The target is a polyketide cyclase from Actinomycetes. The site is a stretch of beta strand with neighbouring loops and helical residues, and the binder is a nanobody. None of these designs was made or tested, so every structure and binding effect is a prediction.

Target sequence: MTATRTMQADADIVFNTASDDTRALAWLPPSLRTCEIVVNTDERTLEWRRNDEQCAYLRVEQGGAGTSEVELRLPDDTGGDDALRALEAEVAENFTAG

Starting nanobody: EVQVVESGGGLVQPGGSLRLSCAASGFPSSSSIDKMGWYRQAPGNQHERVAIIRSDGSTEYPDSVKGRFTISRDNAKNTGYLQMNSLKSEDTAVYYCATRIRESENIYTRYWGQGTQVTVSS

Computed backbone of the complex, before any changes:
Amino acid sequence: MTATRTMQADADIVFNTASDDTRALAWLPPSLRTCEIVVNTDERTLEWRRNDEQCAYLRVEQGGAGTSEVELRLPDDTGGDDALRALEAEVAENFTAG
Amino acid sequence: EVQVVESGGGLVQPGGSLRLSCAASGFPSSSSIDKMGWYRQAPGNQHERVAIIRSDGSTEYPDSVKGRFTISRDNAKNTGYLQMNSLKSEDTAVYYCATRIRESENIYTRYWGQGTQVTVSS
Repeated sequence: MTATRTMQADADIVFNTASDDTRALAWLPPSLRTCEIVVNTDERTLEWRRNDEQCAYLRVEQGGAGTSEVELRLPDDTGGDDALRALEAEVAENFTAG
Repeated sequence: EVQVVESGGGLVQPGGSLRLSCAASGFPSSSSIDKMGWYRQAPGNQHERVAIIRSDGSTEYPDSVKGRFTISRDNAKNTGYLQMNSLKSEDTAVYYCATRIRESENIYTRYWGQGTQVTVSS
């Protein structure tokens, strides 16, 4: 149900990548594409809802310098690890390393 | 309950025009729409952003539609419009309106409509 992954990028980079609608199909299951999306930039959370019911949830926490801890909850028990791996690939594409 | 409803789709010949509407309703009276956008999806393709308009009136278009599509909004009616001119067969898609509601400084919600079909065919 809940997948977790450490990513080698700062939390703002990871969160901005995850909340970018133009990248969503690269990592999210297609069934979530038209869900209502509640974005909380202060807590770095995304909540996908349909009919006032949570379908999916993502949280990004800052880890050590240059790292983040990402939690993803999907409606099924499967695919969470694959989704986070795909998100990590999008983060790497978006990352411009300073 | 917030609702976003698209209308104005249909069948049109190449070179023709259509105007899509996006009516947003169900907000608390204190809510405001800070961004409206149009996206499209053809079968087997990812969503493509085709137009964005923000509350300050600024707009964005990808090169594929620039000069042919114009987004506008009527804030008094909470309605956005997409004027599509010089339509091509590759513009055939389901067009979705997305409306962003600012809930607070750090929280916003994006709502999607159900889509309206645009078919460009001779």

Numbering is sequential along each chain and follows no antibody scheme. In the starting model, the first lead, the binder's CDR3 loop lay along the target strand. Binder residues Asn106, Tyr108 and Arg110 paired backbone to backbone with target Thr41, Val39 and Ile37, respectively.

## Design 1: positions 106, 107 and 110

The binder replacements were asparagine 106 to threonine, isoleucine 107 to threonine and arginine 110 to alanine. Asn106 had hydrogen-bonded to target Thr41 and touched Asp42, Ile107 had rested on Asn40, and Arg110 had formed a salt bridge with Asp21.

All told, this variant was predicted to bind far more weakly than the start. It had no reliable pose, so contacts could not single out a cause.

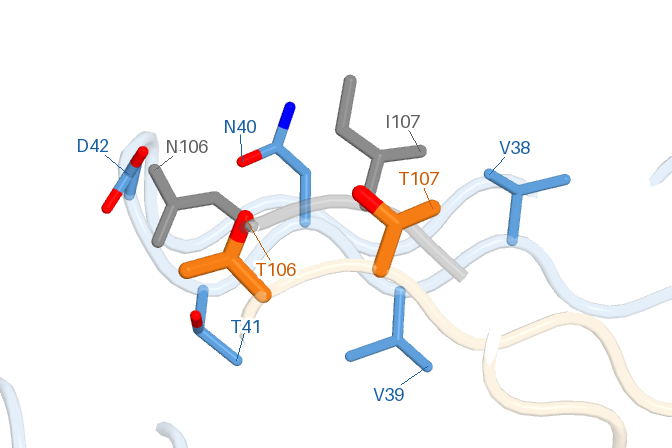
Asparagine 106 and isoleucine 107 to threonine beside target Val38 through Asp42, with old side chains gray, new ones orange and target residues blue. Throughout, dashed lines are the polar contacts of just the one model drawn; a bond that most other predictions lack is treated as absent in the text.

## Design 2: positions 54 and 110

Arginine 54 to lysine, in CDR2, came with arginine 110 to phenylalanine. Arg54 had no lasting target contact, while Arg110 had engaged target Asp21 and Ile37.

With these replacements, predicted binding ranked alongside the current lead, which was kept. Phe110 lost the salt bridge but still lay against Asp21 and bonded to the Ile37 backbone. Binder Ile107 lost contact with Asn40. Packing by the ring may have partly compensated for the missing charge.

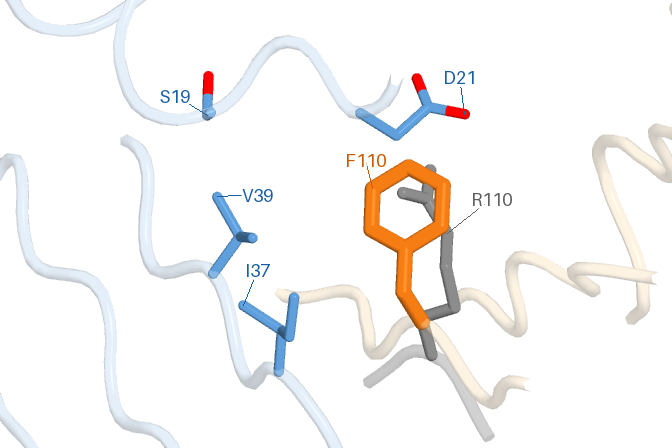
Arginine 110 to phenylalanine near target Ser19, Asp21, Ile37 and Val39.

## Design 3: positions 106 and 107

This design changed asparagine 106 to threonine and isoleucine 107 to leucine. Asn106 had met target Thr41 and Asp42, and Ile107 had met Asn40.

The prediction: a better binder, and the new lead. Thr106 kept the backbone-mediated bonds to Thr41 and the Asp42 contact, although asparagine's side-chain bond was gone. Leu107 still rested on Asn40. Leucine branches farther from the backbone than isoleucine and may have fitted more easily, but neither replacement was tried alone.

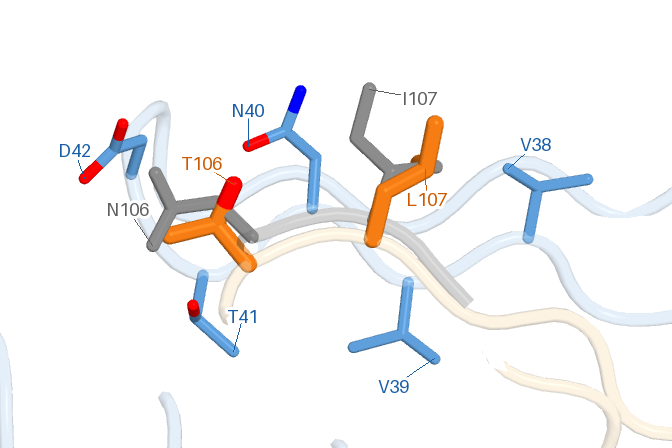
Asparagine 106 to threonine and isoleucine 107 to leucine beside target Val38 through Asp42.

## Design 4: positions 100 and 109

The replacements were arginine 100 to serine and threonine 109 to asparagine. Arg100 had no persistent partner on the target, and Thr109 had leaned on target Val38.

Overall, the variant was predicted to bind much more weakly than the current lead. It could not be placed with confidence. Asparagine may have suited the nonpolar Val38 poorly, though an effect of Ser100 on loop shape was also possible.

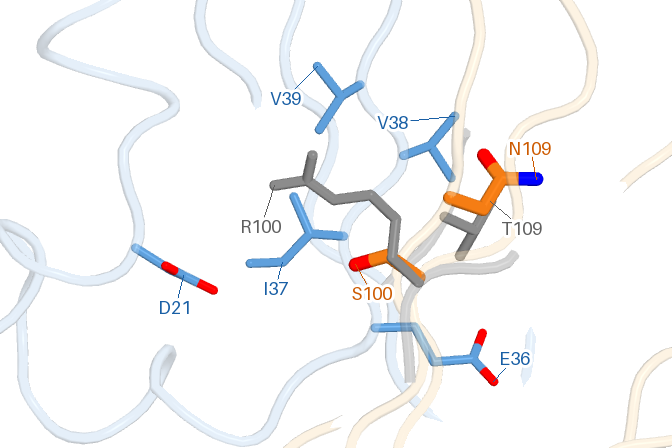
Threonine 109 to asparagine and arginine 100 to serine, with target Asp21 and Glu36 through Val39.

## Design 5: positions 106 and 110

Threonine 106 to tyrosine was paired with arginine 110 to histidine. Thr106 had contacted target Thr41 and Asp42, while Arg110 had bridged to Asp21 and lain against Ile37.

With this pair, modelled binding ranked far below the current lead. Both new residues kept their backbone bonds and packing, but the salt bridge disappeared, as expected for mostly neutral histidine. Design 2 had tolerated that loss, so the bulk of Tyr106 may also have mattered.

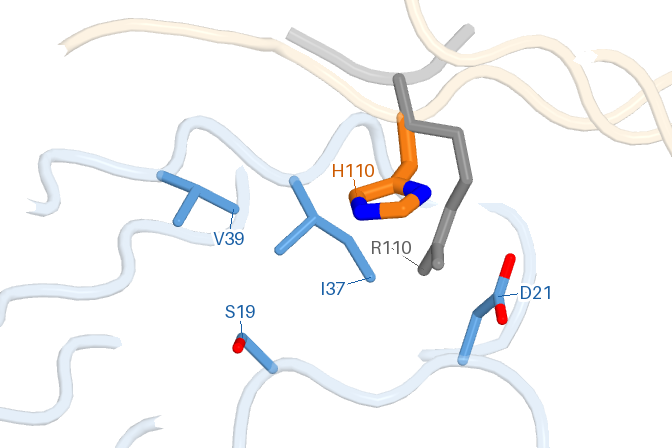
Arginine 110 to histidine near target Ser19, Asp21, Ile37 and Val39.

## Design 6: positions 106 and 107

Threonine 106 to asparagine restored the starting residue opposite target Thr41 and Asp42. Leucine 107 to methionine changed the side chain resting on target Asn40.

The computed result: a worse binder than the current lead. Asn106 and Met107 made the same contacts as their predecessors, which left the decline unexplained. Flexible methionine may have been costlier to hold in place.

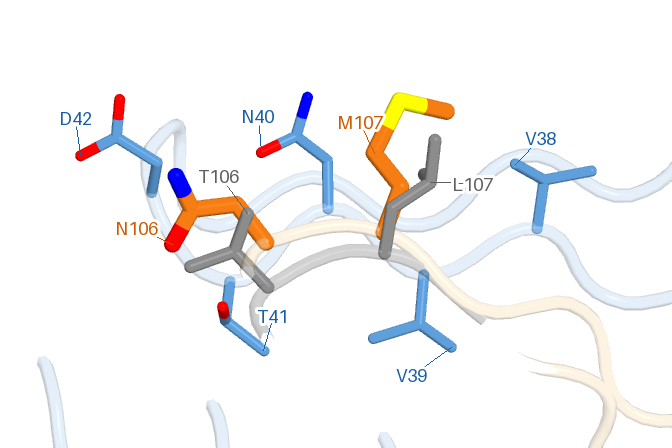
Threonine 106 to asparagine and leucine 107 to methionine beside target Val38 through Asp42.

## Design 7: positions 103, 107 and 110

This design combined glutamate 103 to arginine, leucine 107 to threonine and arginine 110 to tyrosine. Glu103 had no stable target contact, Leu107 had touched target Asn40, and Arg110 had engaged Asp21 and Ile37.

Taken together, the replacements were predicted to weaken binding greatly, and the pose shifted. Arg103 found no steady partner, and Thr107 only grazed Val38 and Val39. Tyr110 lay against Asp21, Ile37 and Val39 without a salt bridge. Binder Gln46 reached target Ala26, but Thr106 lost a bond to Thr41, and binder Trp112 left target Arg33 and Thr34. The smaller Thr107 may have loosened that end of the strand pairing.

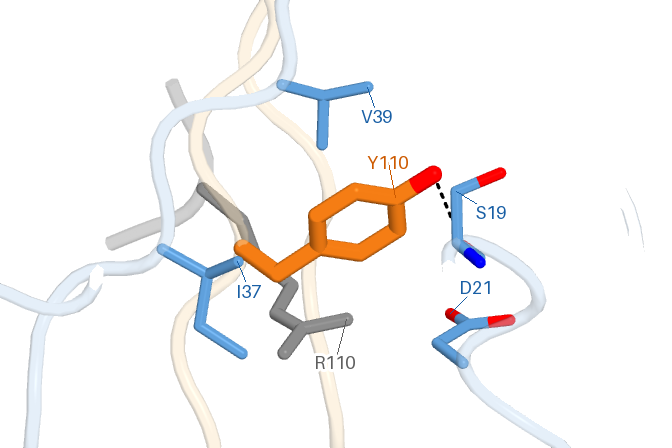
Arginine 110 to tyrosine near target Ser19, Asp21, Ile37 and Val39.

## Design 8: positions 100, 109 and 111

The replacements were arginine 100 to leucine, threonine 109 to serine and tyrosine 111 to lysine. Arg100 had no regular target contact, Thr109 had touched target Val38, and Tyr111 had lain against Glu36.

With all three, predicted binding ranked above the current lead, and this design took its place. Ser109 hydrogen-bonded to Glu36. Lys111 touched target Cys35 and Glu36 and bonded to the Thr34 backbone, while Leu100 made no lasting contact. Binder Glu1 gained contacts with target Arg50, Asn51 and Asp52, whereas binder Tyr39, Arg49 and Trp112 lost links to Asp21, Thr22 and Arg33, respectively. A hydroxyl and a positive charge plausibly suited the acidic Glu36, though the credit could not be divided.

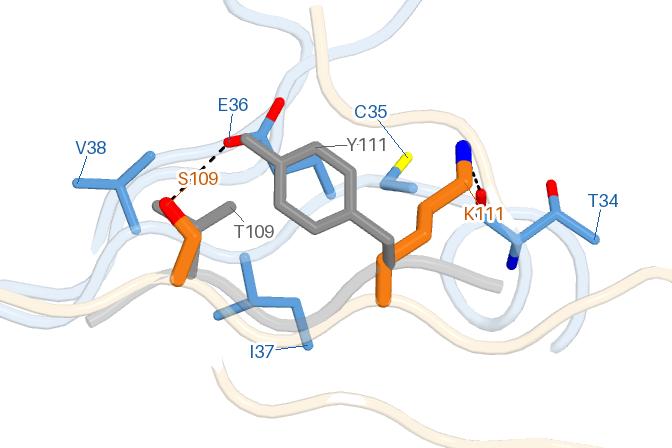
Threonine 109 to serine and tyrosine 111 to lysine beside target Thr34 through Val38.

## Design 9: positions 106 and 107

Threonine 106 to leucine and leucine 107 to phenylalanine enlarged the residues that had met target Asn40, Thr41 and Asp42.

The prediction: a far worse binder than the current lead. No dependable pose emerged. The larger hydrophobic side chains may have fitted this polar end of the site poorly.

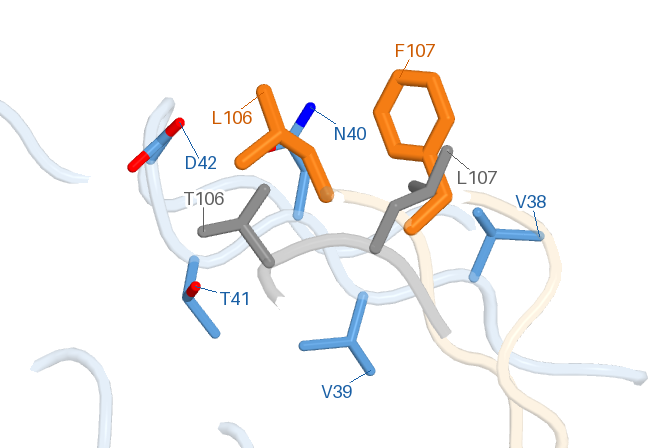
Threonine 106 to leucine and leucine 107 to phenylalanine, overlaid on the earlier pose beside target Val38 through Asp42.

## Design 10: positions 106 and 108

Threonine 106 to asparagine came with tyrosine 108 to asparagine. Thr106 had met target Thr41 and Asp42, and Tyr108 had both bonded to and rested on Val39.

On balance, the variant was predicted to bind more weakly than the current lead. Yet Asn106 added hydrogen bonds to Thr41 and Asp42, Asn108 kept the Val39 contacts, and binder Arg110 also reached Val39. Exposed hydrogen bonds compete with water, so the additions may have been worth less than an aromatic ring over valine.

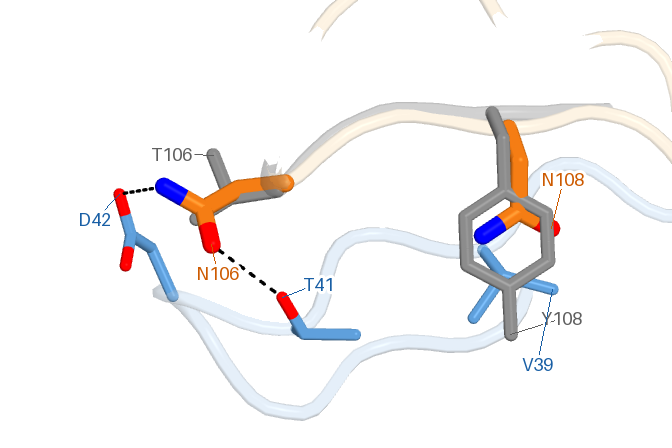
Threonine 106 and tyrosine 108 to asparagine near target Val39, Thr41 and Asp42.

## Design 11: positions 105, 107 and 108

The replacements were glutamate 105 to aspartate, leucine 107 to threonine and tyrosine 108 to phenylalanine. Glu105 had only brushed target Thr41, Leu107 had touched Asn40, and Tyr108 had paired with Val39.

With these changes, expected binding ranked far below the current lead, and the pose was uncertain. Thr107 was a suspect, having also appeared in designs 1 and 7, but it never came alone.

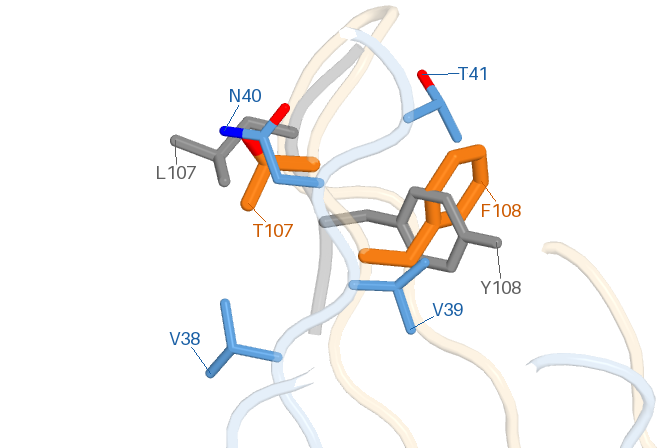
Tyrosine 108 to phenylalanine and leucine 107 to threonine beside target Val38 through Thr41.

## Design 12: positions 106 and 110

This design changed threonine 106 to valine and arginine 110 to glycine. Thr106 had met target Thr41 and Asp42. Arg110 had bridged to Asp21 and bonded to the backbones of target Ser19 and Ile37.

The modelled outcome: a much worse binder. Val106 kept threonine's contacts, but Gly110 retained only the Ile37 bond. Binder Tyr108 moved its packing from Val39 to Thr41, and Glu1 lost Arg50 and Asp52, while Leu107 gained Val38 and Tyr39 regained Asp21. Glycine probably cost both side-chain contacts and strand stiffness, although Val106 could have contributed.

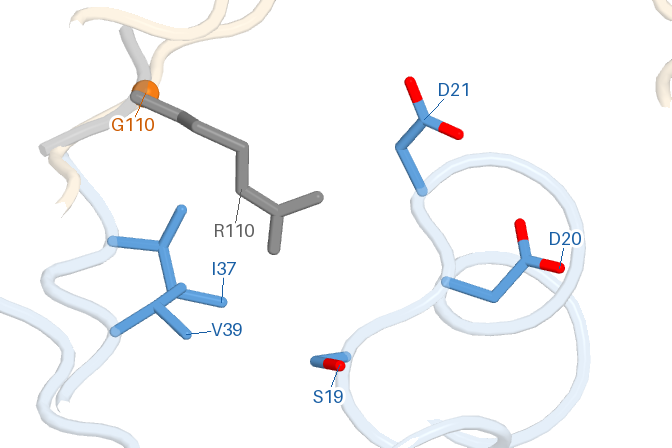
Arginine 110 to glycine near target Ser19, Asp21, Ile37 and Val39.

## Design 13: positions 107, 110 and 111

Leucine 107 to threonine, arginine 110 to proline and lysine 111 to tyrosine came together. Leu107 had touched target Asn40, Arg110 had held Ser19, Asp21 and Ile37, and Lys111 had spanned Thr34 to Glu36.

Altogether, the variant was predicted to bind far more weakly than the current lead, with no trustworthy pose. Proline lacks a backbone amide hydrogen and may have broken the pairing with Ile37, though the other replacements remained possible causes.

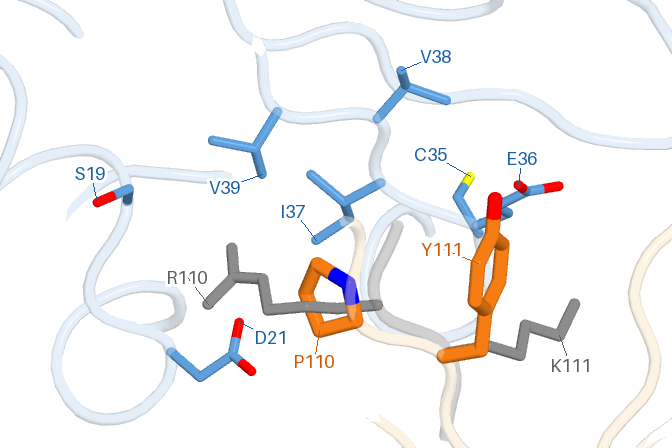
Arginine 110 to proline and lysine 111 to tyrosine, overlaid on the earlier pose near target Ser19, Asp21 and Cys35 through Val39.

## Design 14: positions 107 and 109

The replacements were leucine 107 to glutamine and serine 109 to aspartate. Leu107 had rested on target Asn40, and Ser109 had hydrogen-bonded to Glu36.

With both, predicted binding fell far below the current lead. The binder's placement was unresolved. Repulsion between Asp109 and Glu36 was a plausible cause, as was the loss of leucine's nonpolar surface.

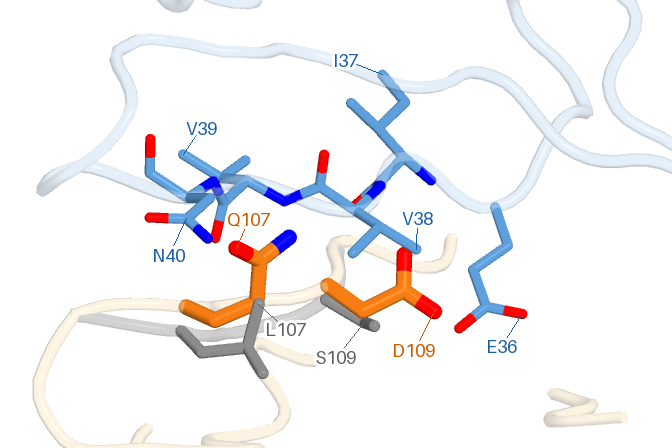
Leucine 107 to glutamine and serine 109 to aspartate, overlaid on the earlier pose beside target Glu36 through Asn40.

## Design 15: positions 110 and 111

Arginine 110 to glutamine and lysine 111 to tyrosine made both positions neutral. Arg110 had bridged to target Asp21, and Lys111 had lain against Cys35 and Glu36.

The prediction: a far worse binder, without a reliable pose. Earlier leads had carried Tyr111, so suspicion fell more on Gln110, which offered neither arginine's charge nor phenylalanine's nonpolar ring.

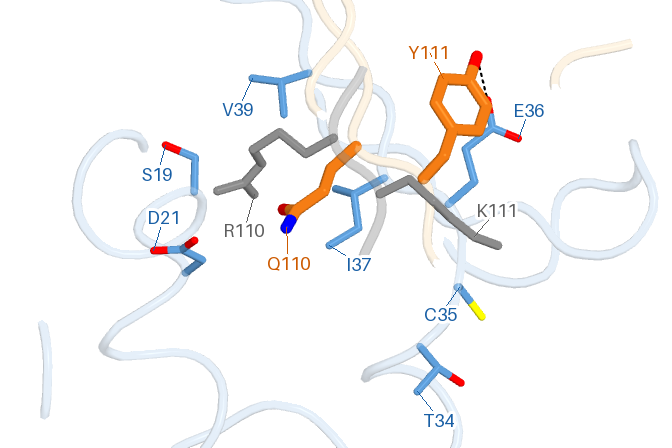
Arginine 110 to glutamine and lysine 111 to tyrosine near target Ser19, Asp21 and Thr34 through Ile37.

## Design 16: positions 33 and 110

Isoleucine 33 to leucine, in CDR1, accompanied arginine 110 to lysine. Ile33 had no sustained target contact, while Arg110 had engaged target Ser19, Asp21 and Ile37.

All told, this variant was predicted to bind more strongly, and it became the lead. Lys110 kept all of arginine's contacts, including the salt bridge, and Leu33 gained no steady partner. Binder Glu1 lost Arg50 and Asp52, and binder Val2 lost a backbone bond to Glu36. The contacts did not explain the gain, which could have come from either replacement.

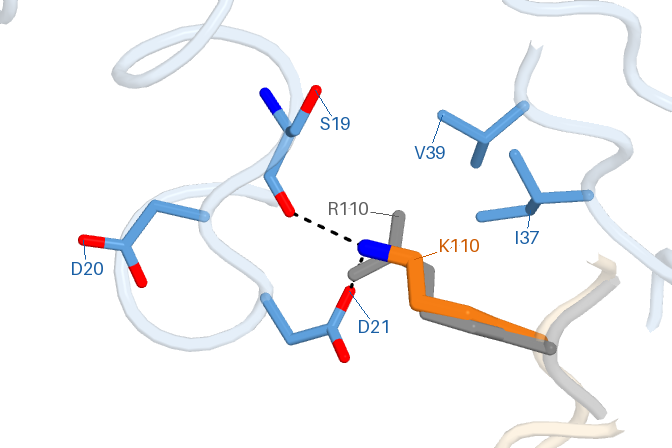
Arginine 110 to lysine near target Ser19, Asp21, Ile37 and Val39.

## The final design

Design 16 was the best overall, with a confidently modelled interface and far better predicted binding than the start. It carried Thr106 and Leu107 from design 3, Leu100, Ser109 and Lys111 from design 8, and its own Leu33 and Lys110.

Final sequence: EVQVVESGGGLVQPGGSLRLSCAASGFPSSSSLDKMGWYRQAPGNQHERVAIIRSDGSTEYPDSVKGRFTISRDNAKNTGYLQMNSLKSEDTAVYYCATLIRESETLYSKKWGQGTQVTVSS

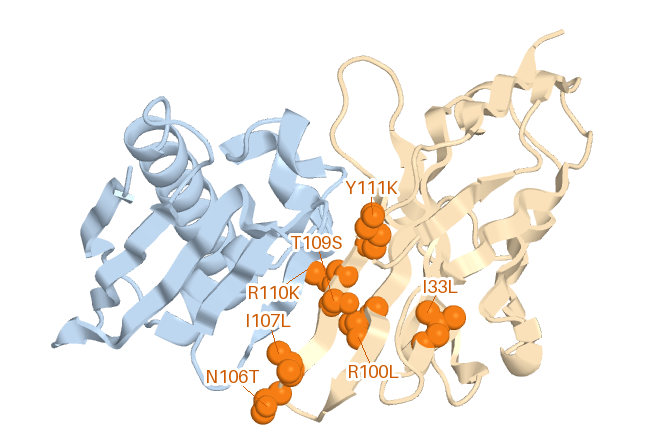
The final complex, with the target pale blue, the binder pale orange and side chains that differ from the start as orange spheres.

## What this target wants

The predictions favored CDR3 positions 106 to 111 lying along the target strand, with 106, 108 and 110 backbone-bonded to Thr41, Val39 and Ile37. The binder's framework added support, including Tyr39 on target Thr22, His47 on Leu25, Tyr96 on Arg33 and Trp112 on Asp21.

The favored side chains were a compact threonine at 106, leucine at 107 against Asn40 and tyrosine at 108 over Val39. Near the target's acidic residues, the predictions preferred a small hydroxyl at 109 and lysine at 111 beside Glu36, and a long positive side chain at 110 for Asp21, although phenylalanine was tolerated there once.

They disfavored designs with bulky residues at 106, polar or aromatic ones at 107, asparagine at 108 or 109, and aspartate at 109. Very small residues, proline and neutral polar side chains at 110 also fared poorly. Because replacements always came in groups, each of these preferences remained an inference.